# Mutating a minibinder against a CdiI immunity protein

The target is a CdiI immunity protein domain-containing protein from Acidobacteriota.

Target sequence: MLKRRAAVKKRYGRFFDQVSEILFRNDPIGINFEDNTDEYEPEVETILPRLSECNSHEDVLLVVHEEFRKWFNGDAGPRTNYTRISQEIWDAWQRSELKSKTWQ

Starting minibinder: MEELLQQLRRLGANVSVVGETFAVFAPARNPNSEPKLELPPDVEYEVRVGNGKARIILFAKDANEEVLRKIVEFVKRL

The two are predicted to dock like this:
């Protein structure tokens, strides 16, 4: 695990793991092949800091797809592959204490 | 340096820099091959191979010519 990821995990606590699990379960790239729930942690690392800019699940969809395009280029696929992922992330973000603190 | 990046792309790999991270995402079509990536000991990296794909992640500052040559040779064996 790259050292920078540890700082993001510390800042976001359990929320980091929640988003990592969402990406692992949905496996948009098809690289989840074992019990390794940390496969998408690089993407989580770049997505989470952008969530404070989001005001809707549609904003989350754009952020998530843009980050996956940065990591995987054309292999990320169309935005519509990320609709469920973005809804799950948005719902988790709204329930998190992190959204309340970021707003303040 | 650019020649090594183009070799990776000709092998079918996606090469990207996201923030300060350098990433290579490549097909791994040889199920009988288990190549090993050995980078210098001061280079922090991750490598995963499975489901017909391989992924290598390291800091962009470490993606020099020596490291890229080793990555190219690794990807050739996938």
């Amino acid at each position: 695990m790259l050292k920078r990821r540890a700082a993001v995990k510390k800042r976001y606590g359990r929320f980091f793991d929640q988003v990592s699990e969402i990406l692992f379960r949905n496996d948009p790239i098809g690289i989840n092949f074992e019990d390794n729930t940390d496969e998408y942690e690089p993407e989580v690392e770049t997505i989470l800091p952008r969530l404070s800019e989001c005001n809707s699940h549609e904003d989350v969809l754009l952020v998530v797809h843009e980050e996956f395009r940065k990591w995987f280029n054309g292999d990320a696929g169309p935005r519509t592959n990320y609709t469920r992922i973005s809804q799950e992330i948005w719902d988790a973000w709204q329930r998190s204490e992190l959204k309340s603190k970021t707003w303040q | 340096m650019e020649e090594l990046l183009q070799q990776l792309r000709r092998l079918g790999a996606n090469v990207s820099v996201v923030g300060e991270t350098f990433a290579v995402f490549a097909p791994a079509r040889n199920p009988n091959s288990e190549p090993k990536l050995e980078l210098p000991p001061d280079v922090e990296y991750e490598v995963r191979v499975g489901n017909g794909k391989a992924r290598i992640i390291l800091f962009a500052k470490d993606a020099n010519e020596e490291v890229l040559r080793k990555i190219v040779e690794f990807v050739k064996r996938l």

All structures and effects on binding described here come from computation, not experiment.

## Trial 1: V18T

With V18T in its first strand, the binder ranks lower than the starting design. Val18 rests against the target's Lys70 and Trp71, whereas the threonine variant cannot be placed reliably on the target. Threonine swaps a methyl group for a hydroxyl, which suggests that this spot prefers a nonpolar surface.

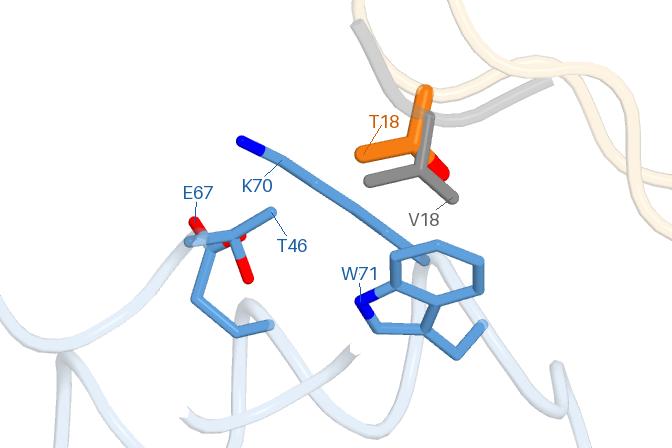
V18T near target Thr46, Glu67, Lys70 and Trp71, with the old side chain gray, the new one orange and target residues blue. Here and below, any dashes link polar atoms that lie close in one sampled model; the text counts only contacts that most of the models share.

## Trial 2: E44N and G50Q

Together, E44N and G50Q are predicted to destabilize the complex. The binder's loop residue Glu44 hydrogen-bonds to the backbone of target Leu2 and Lys3, but the shorter asparagine only grazes Leu2. Gln50, in the third strand, adds a hydrogen bond to target Asn36, while binder Glu46 loses contacts with target Met1 and Leu2. A looser hold on the target's N-terminus may be the cost, though neither mutation is tested alone.

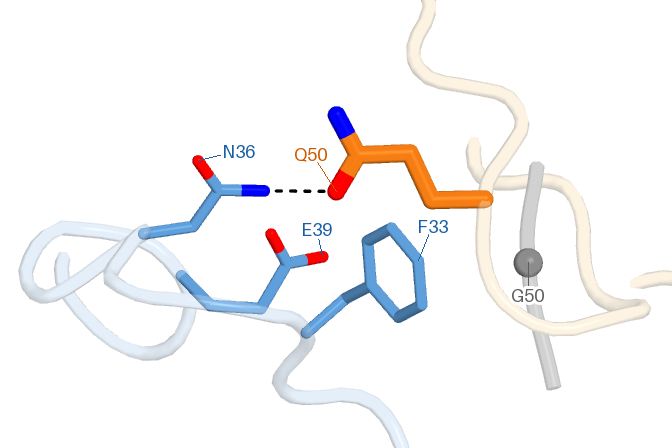
G50Q beside target Phe33, Asn36 and Glu39.

## Trial 3: F25M

F25M, in the binder's second strand, leaves the ranking about level, so the starting design remains the current lead. Phe25 lies against target Ile29, Ile31, Phe72 and Asp75, and methionine keeps Ile29 and Phe72. An aromatic ring appears unnecessary on this largely hydrophobic patch.

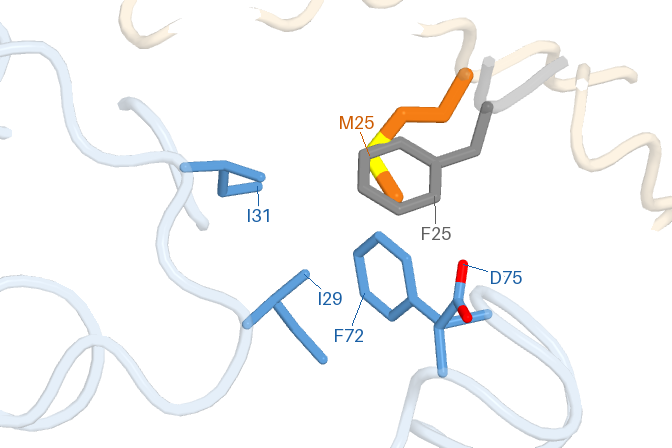
F25M with target Ile29, Ile31, Phe72 and Asp75.

## Trial 4: R55H

By the model, R55H makes the design less likely to bind. From the binder's fourth strand, Arg55 runs along target Pro42 and Phe72 and forms a salt bridge with Glu43. With histidine, no dependable binding arrangement emerges. Being shorter and mostly uncharged, it probably cannot replace that combination of packing and charge pairing.

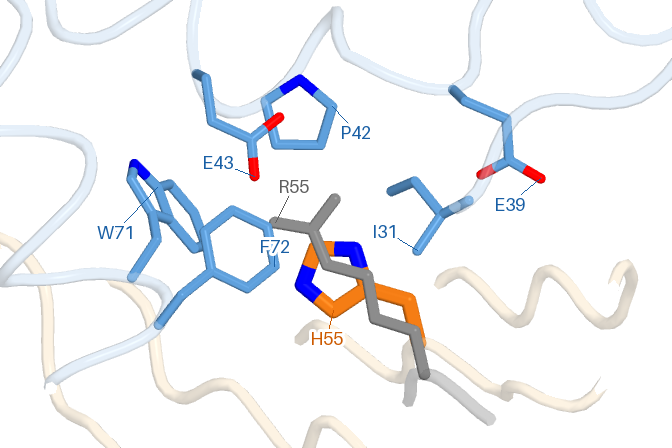
R55H among target Ile31, Glu39, Pro42, Glu43, Trp71 and Phe72.

## Trial 5: G19E and T21E

The pair G19E and T21E ranks higher and becomes the current lead. Binder Gly19, in a loop, has no lasting contact, whereas Glu19 lies against target Arg4 and Thr46 and forms a salt bridge with Arg4. In the second strand, Glu21 keeps threonine's contact with target Trp71 and adds Leu2, though it approaches the like-charged Glu45. Acidic side chains plausibly suit the target's basic N-terminal region, but the credit belongs to the pair.

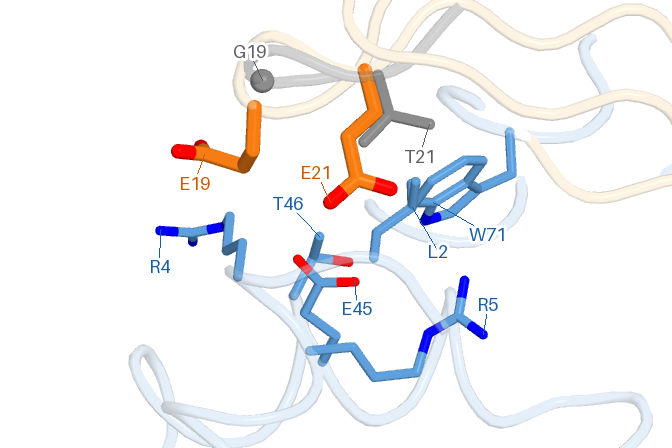
G19E and T21E with target Leu2, Arg4, Arg5, Glu45, Thr46 and Trp71.

## Trial 6: E44W

E44W lowers the rank relative to the current lead. Tryptophan still touches target Leu2 but gives up the glutamate's hydrogen bond to the Lys3 backbone, and a new salt bridge from binder Glu21 to target Arg5 does not compensate. As with asparagine, the missing backbone bonding may matter.

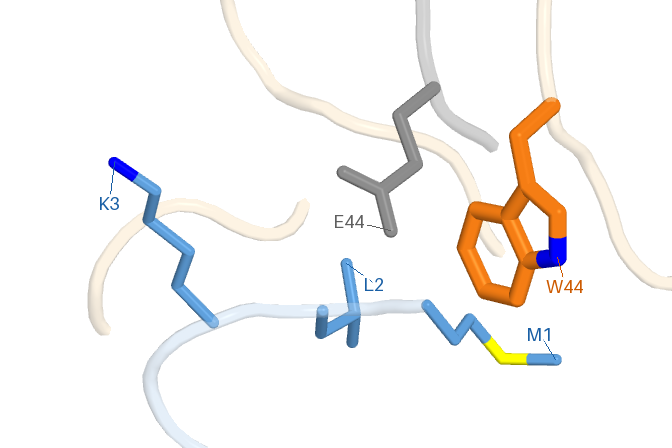
E44W beside target Met1, Leu2 and Lys3.

## Trial 7: E21W and F59W

Introducing E21W and F59W is predicted to destabilize the complex. Binder residue 21 trades target Leu2 and Trp71 for Arg4, while residue 59, in the fourth strand, leaves Leu2 for Arg4, Glu45 and Thr46. The binder shifts, and its Asn14 and Ser16 lose hydrogen bonds to target Trp71, Phe72 and Asp75. The combined bulk may push the first strand out of position.

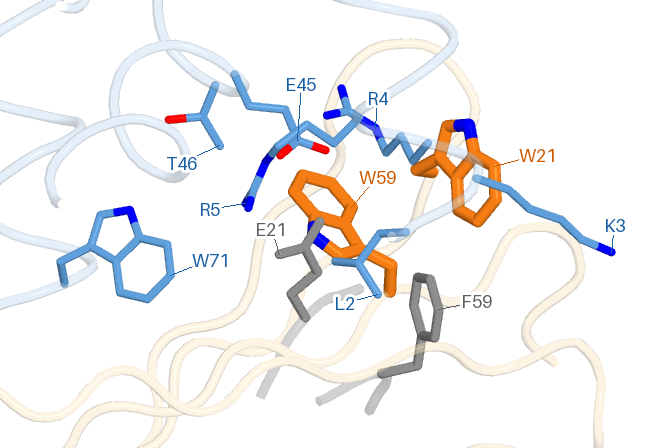
E21W and F59W with target Leu2, Lys3, Arg4, Arg5, Glu45, Thr46 and Trp71.

## Trial 8: K53L and R55E

A design carrying K53L and R55E ranks far lower. In the current lead's fourth strand, Lys53 touches target Ile31 and Arg55 pairs with target Glu43. The variant's placement is too uncertain to read contacts from. Putting a negative charge beside Glu43 is a likely problem, although the leucine may contribute.

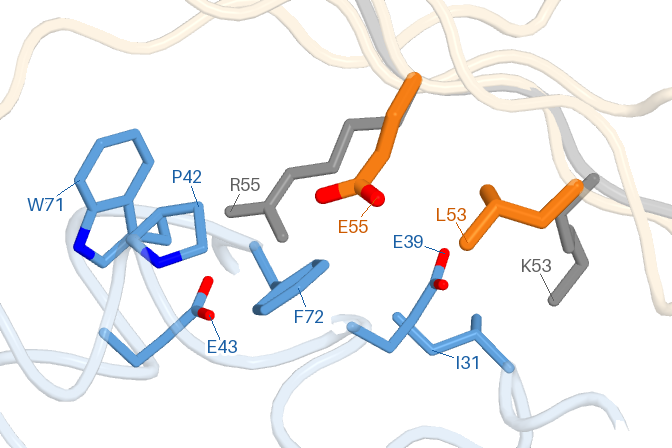
K53L and R55E, laid onto the earlier design's pose, near target Ile31, Glu39, Pro42, Glu43, Trp71 and Phe72.

## Trial 9: F25L and R55I

Combining F25L with R55I leaves the design much less likely to bind, by the model. Both original side chains touch target Phe72, and the variant finds no convincing position. Isoleucine cannot form the salt bridge to target Glu43, but this trial cannot separate that loss from the change at binder residue 25.

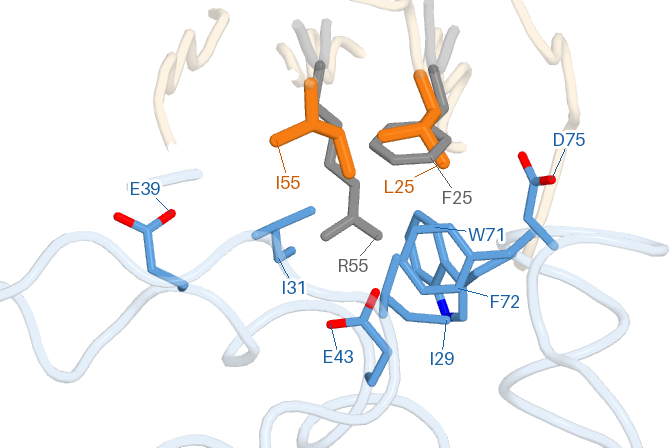
F25L and R55I with target Ile29, Ile31, Glu39, Glu43, Trp71, Phe72 and Asp75.

## Trial 10: E46R

The charge reversal E46R, in the binder's third strand, is predicted to stabilize the complex and is carried forward. Glu46 pairs with target Arg5. Arginine instead hydrogen-bonds to the backbone of target Asp38 and Glu39, lies against Glu39 and forms a salt bridge with it. These gains seem to outweigh the nearby positive charge of Arg5, which now pairs with binder Glu21.

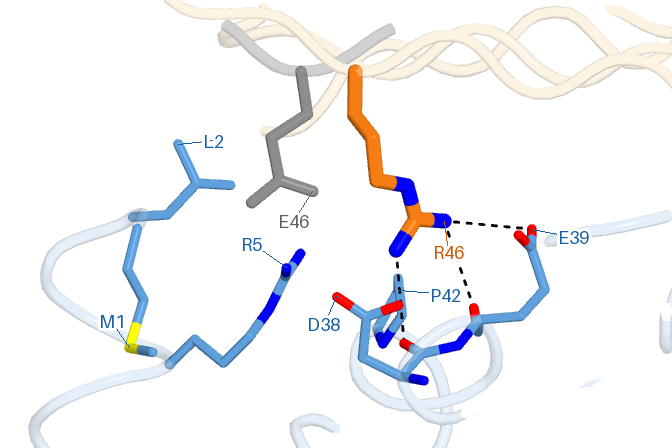
E46R with target Met1, Leu2, Arg5, Asp38, Glu39 and Pro42.

## Trial 11: R46K

R46K ranks below the current lead. Lysine forms a salt bridge with target Asp38 and remains near Arg5, but it loses the backbone hydrogen bonds and the contacts with Glu39. Positive charge alone seems insufficient, since arginine's broad guanidinium group can donate hydrogen bonds that lysine's compact tip does not reproduce.

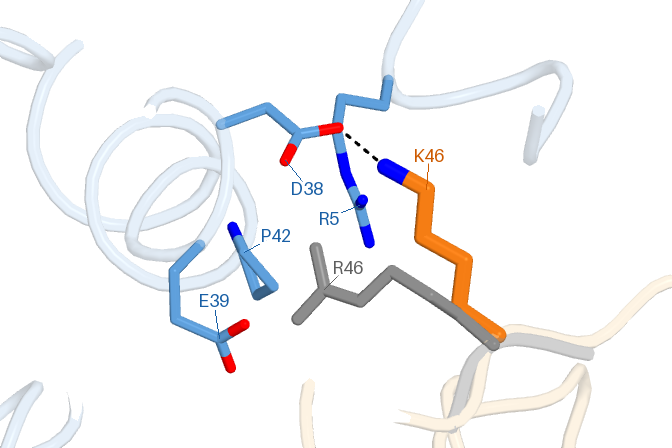
R46K near target Arg5, Asp38, Glu39 and Pro42.

## Trial 12: R55I

On its own, R55I is predicted to destabilize the complex severely. In the current lead, Arg55 forms salt bridges with target Glu39 and Glu43, bonds to the Glu39 backbone and touches Phe72. Isoleucine offers none of this polar chemistry, and the binder's placement becomes unreliable. This mutation could therefore account for the drop in trial 9.

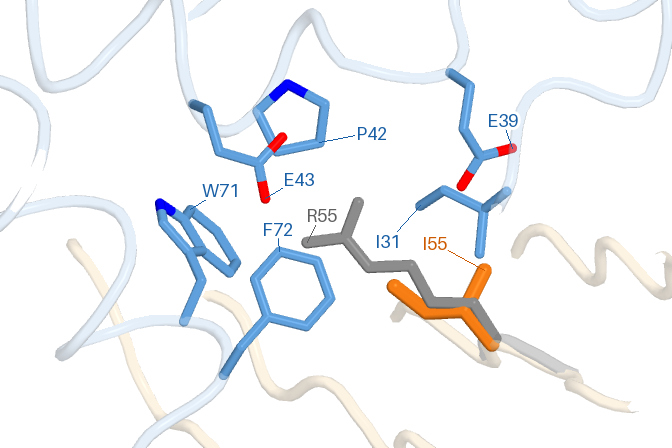
R55I, laid onto the earlier design's pose, among target Ile31, Glu39, Pro42, Glu43, Trp71 and Phe72.

## Trial 13: G50W

With G50W, the design falls far down the ranking. Binder Gly50 only brushes target Phe33, whereas tryptophan contacts Ile31, Phe33 and Glu39 and bonds to the Ile31 backbone. Meanwhile, binder Arg46 and Asn51 lose their backbone hydrogen bonds to target Glu39 and Asn32, and binder Arg48 leaves target Asn36. The large ring apparently makes its contacts at its neighbors' expense.

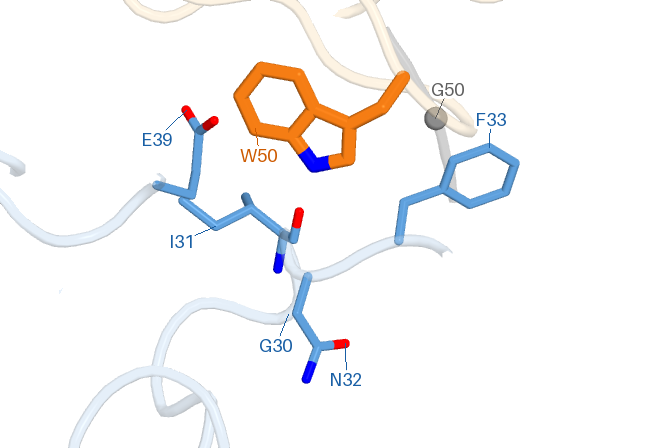
G50W with target Gly30, Ile31, Asn32, Phe33 and Glu39.

## Trial 14: F25L

By the model, F25L alone makes binding more likely, and this variant becomes the current lead. Leucine keeps the contact with target Phe72 and gives up Ile29, Ile31 and Asp75, while binder Arg55 takes over from Lys53 against target Ile31. The compact side chain may let Arg55 settle better, though the contacts do not fully explain the gain. The result also points to R55I as the liability in trial 9.

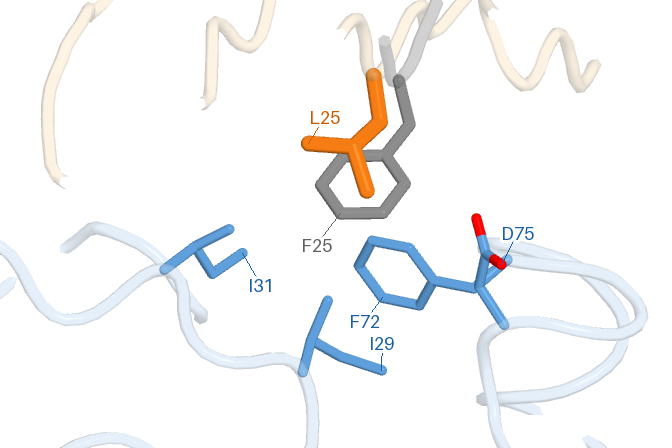
F25L beside target Ile29, Ile31, Phe72 and Asp75.

## Trial 15: S33A

S33A has essentially no effect on rank and is not kept. Neither serine nor alanine makes lasting contact with the target from this binder loop, so the hydroxyl has no evident role at the interface.

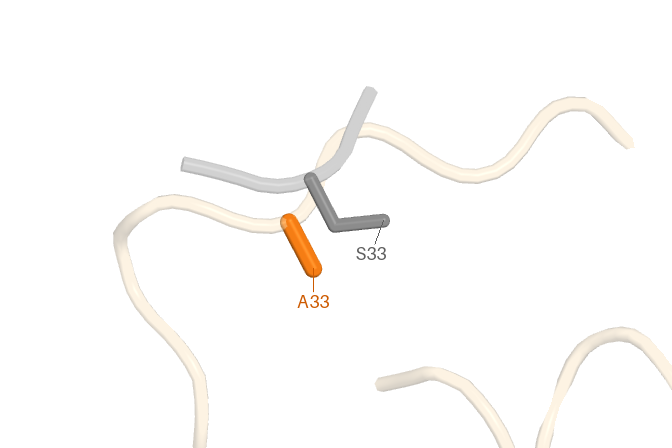
S33A, with no target residue close enough to be drawn.

## Trial 16: L25F and V49M

Reverting with L25F while adding V49M gives a design that ranks lower. Phe25 regains target Ile29, Ile31 and Asp75, but binder Arg55 comes away from Ile31 and binder Arg46 loses its packing against target Glu39. In the third strand, Met49 just skims target Phe33, as valine does. The result fits a preference for leucine at position 25, although an effect of Met49 cannot be excluded.

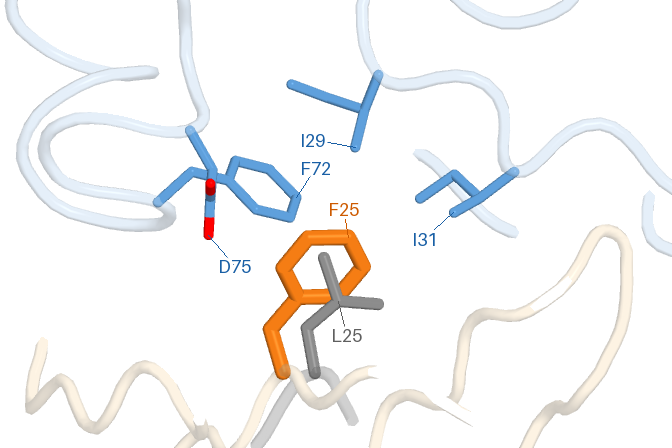
L25F with target Ile29, Ile31, Phe72 and Asp75.

## Trial 17: N14S

After N14S, the design is about as likely to bind as before, by the model, and the current lead stays. Serine retains this first-strand position's hydrogen bonds to target Asn73 and the Phe72 backbone. It loses the bond to Asp75 and the packing against Phe72, which appear dispensable here.

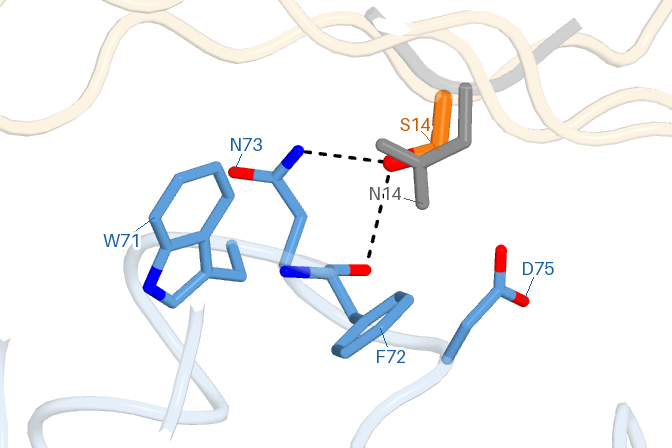
N14S near target Trp71, Phe72, Asn73 and Asp75.

## Trial 18: N14D and R55T

N14D together with R55T is predicted to destabilize the complex greatly. The variant has no trustworthy binding position. Threonine lacks the reach and charge that link binder Arg55 to target Glu39 and Glu43, and aspartate replaces a hydrogen-bond partner of target Asp75 with a like charge. Either could hurt, and the first fits every other replacement of Arg55.

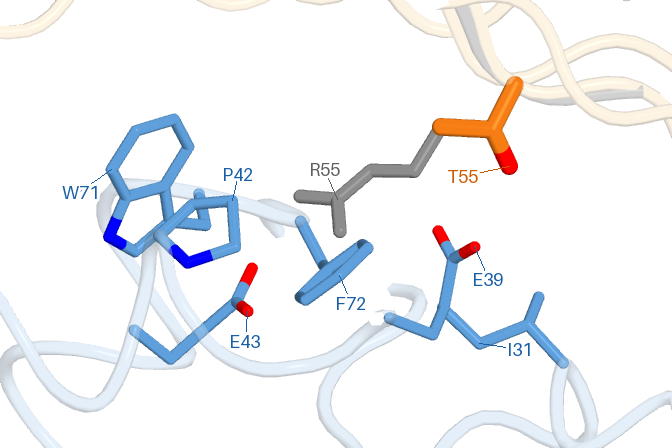
R55T, laid onto the earlier design's pose, near target Ile31, Glu39, Pro42, Glu43, Trp71 and Phe72.

## Trial 19: R46Y

The R46Y variant ranks lower. Tyrosine hydrogen-bonds to target Glu39 but lacks arginine's salt bridge and its bonds to the Asp38 and Glu39 backbone. Binder Arg55 also loses its salt bridge to Glu39. As with lysine, supplying only part of arginine's chemistry seems insufficient.

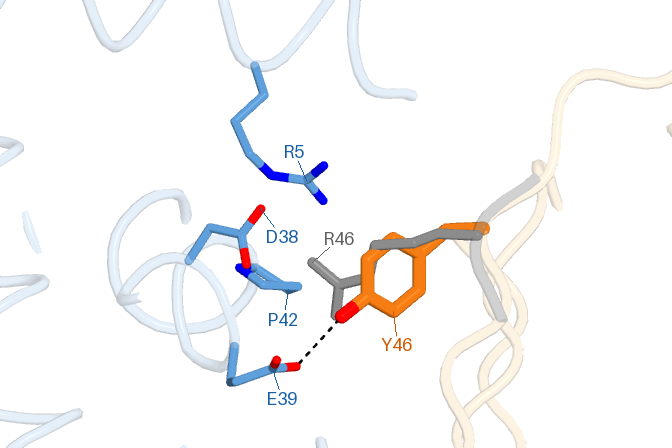
R46Y with target Arg5, Asp38, Glu39 and Pro42.

## The resulting design

The best design overall comes from trial 14 and carries G19E, T21E, F25L and E46R. It ranks far higher than the starting design, and its interface is predicted with confidence.

Final sequence: MEELLQQLRRLGANVSVVEEEFAVLAPARNPNSEPKLELPPDVEYRVRVGNGKARIILFAKDANEEVLRKIVEFVKRL

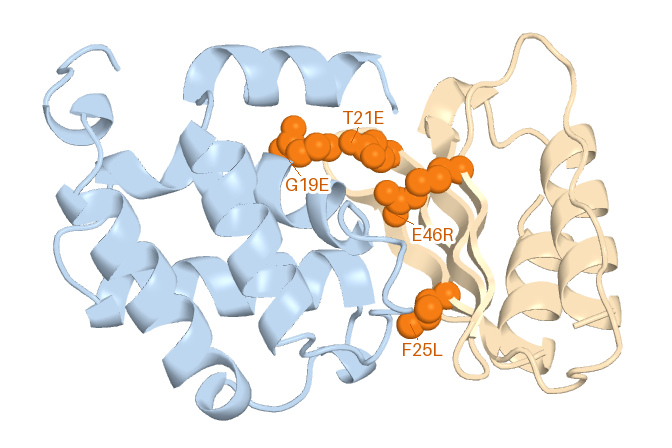
The final complex, with the target pale blue, the binder pale orange and side chains that differ from the start as orange spheres.

## What this target wants from a binder

The predictions favor arginines facing the target's acidic Asp38, Glu39 and Glu43. Binder Arg55 appears central, since every variant lacking it ranks lower and loses a reliable position. Arg46 outranks glutamate, lysine and tyrosine, and binder Arg48 adds salt bridges to the same patch.

Toward the target's N-terminus, they favor acidic side chains: binder Glu19 and Glu21, introduced together, pair with target Arg4 and Arg5, while binder Glu44 bonds to the backbone. Around target Trp71 and Phe72, modest nonpolar residues suit the binder, namely Val18 and Leu25, alongside a small neutral hydrogen-bonding residue, asparagine or serine, at position 14.

The changes to avoid, by the model, are replacing Arg55 or Arg46, putting a hydroxyl at position 18, and adding tryptophan at 44, at 50, or at 21 and 59 together. Extra contacts from a bulky side chain are not favored here when they displace existing hydrogen bonds.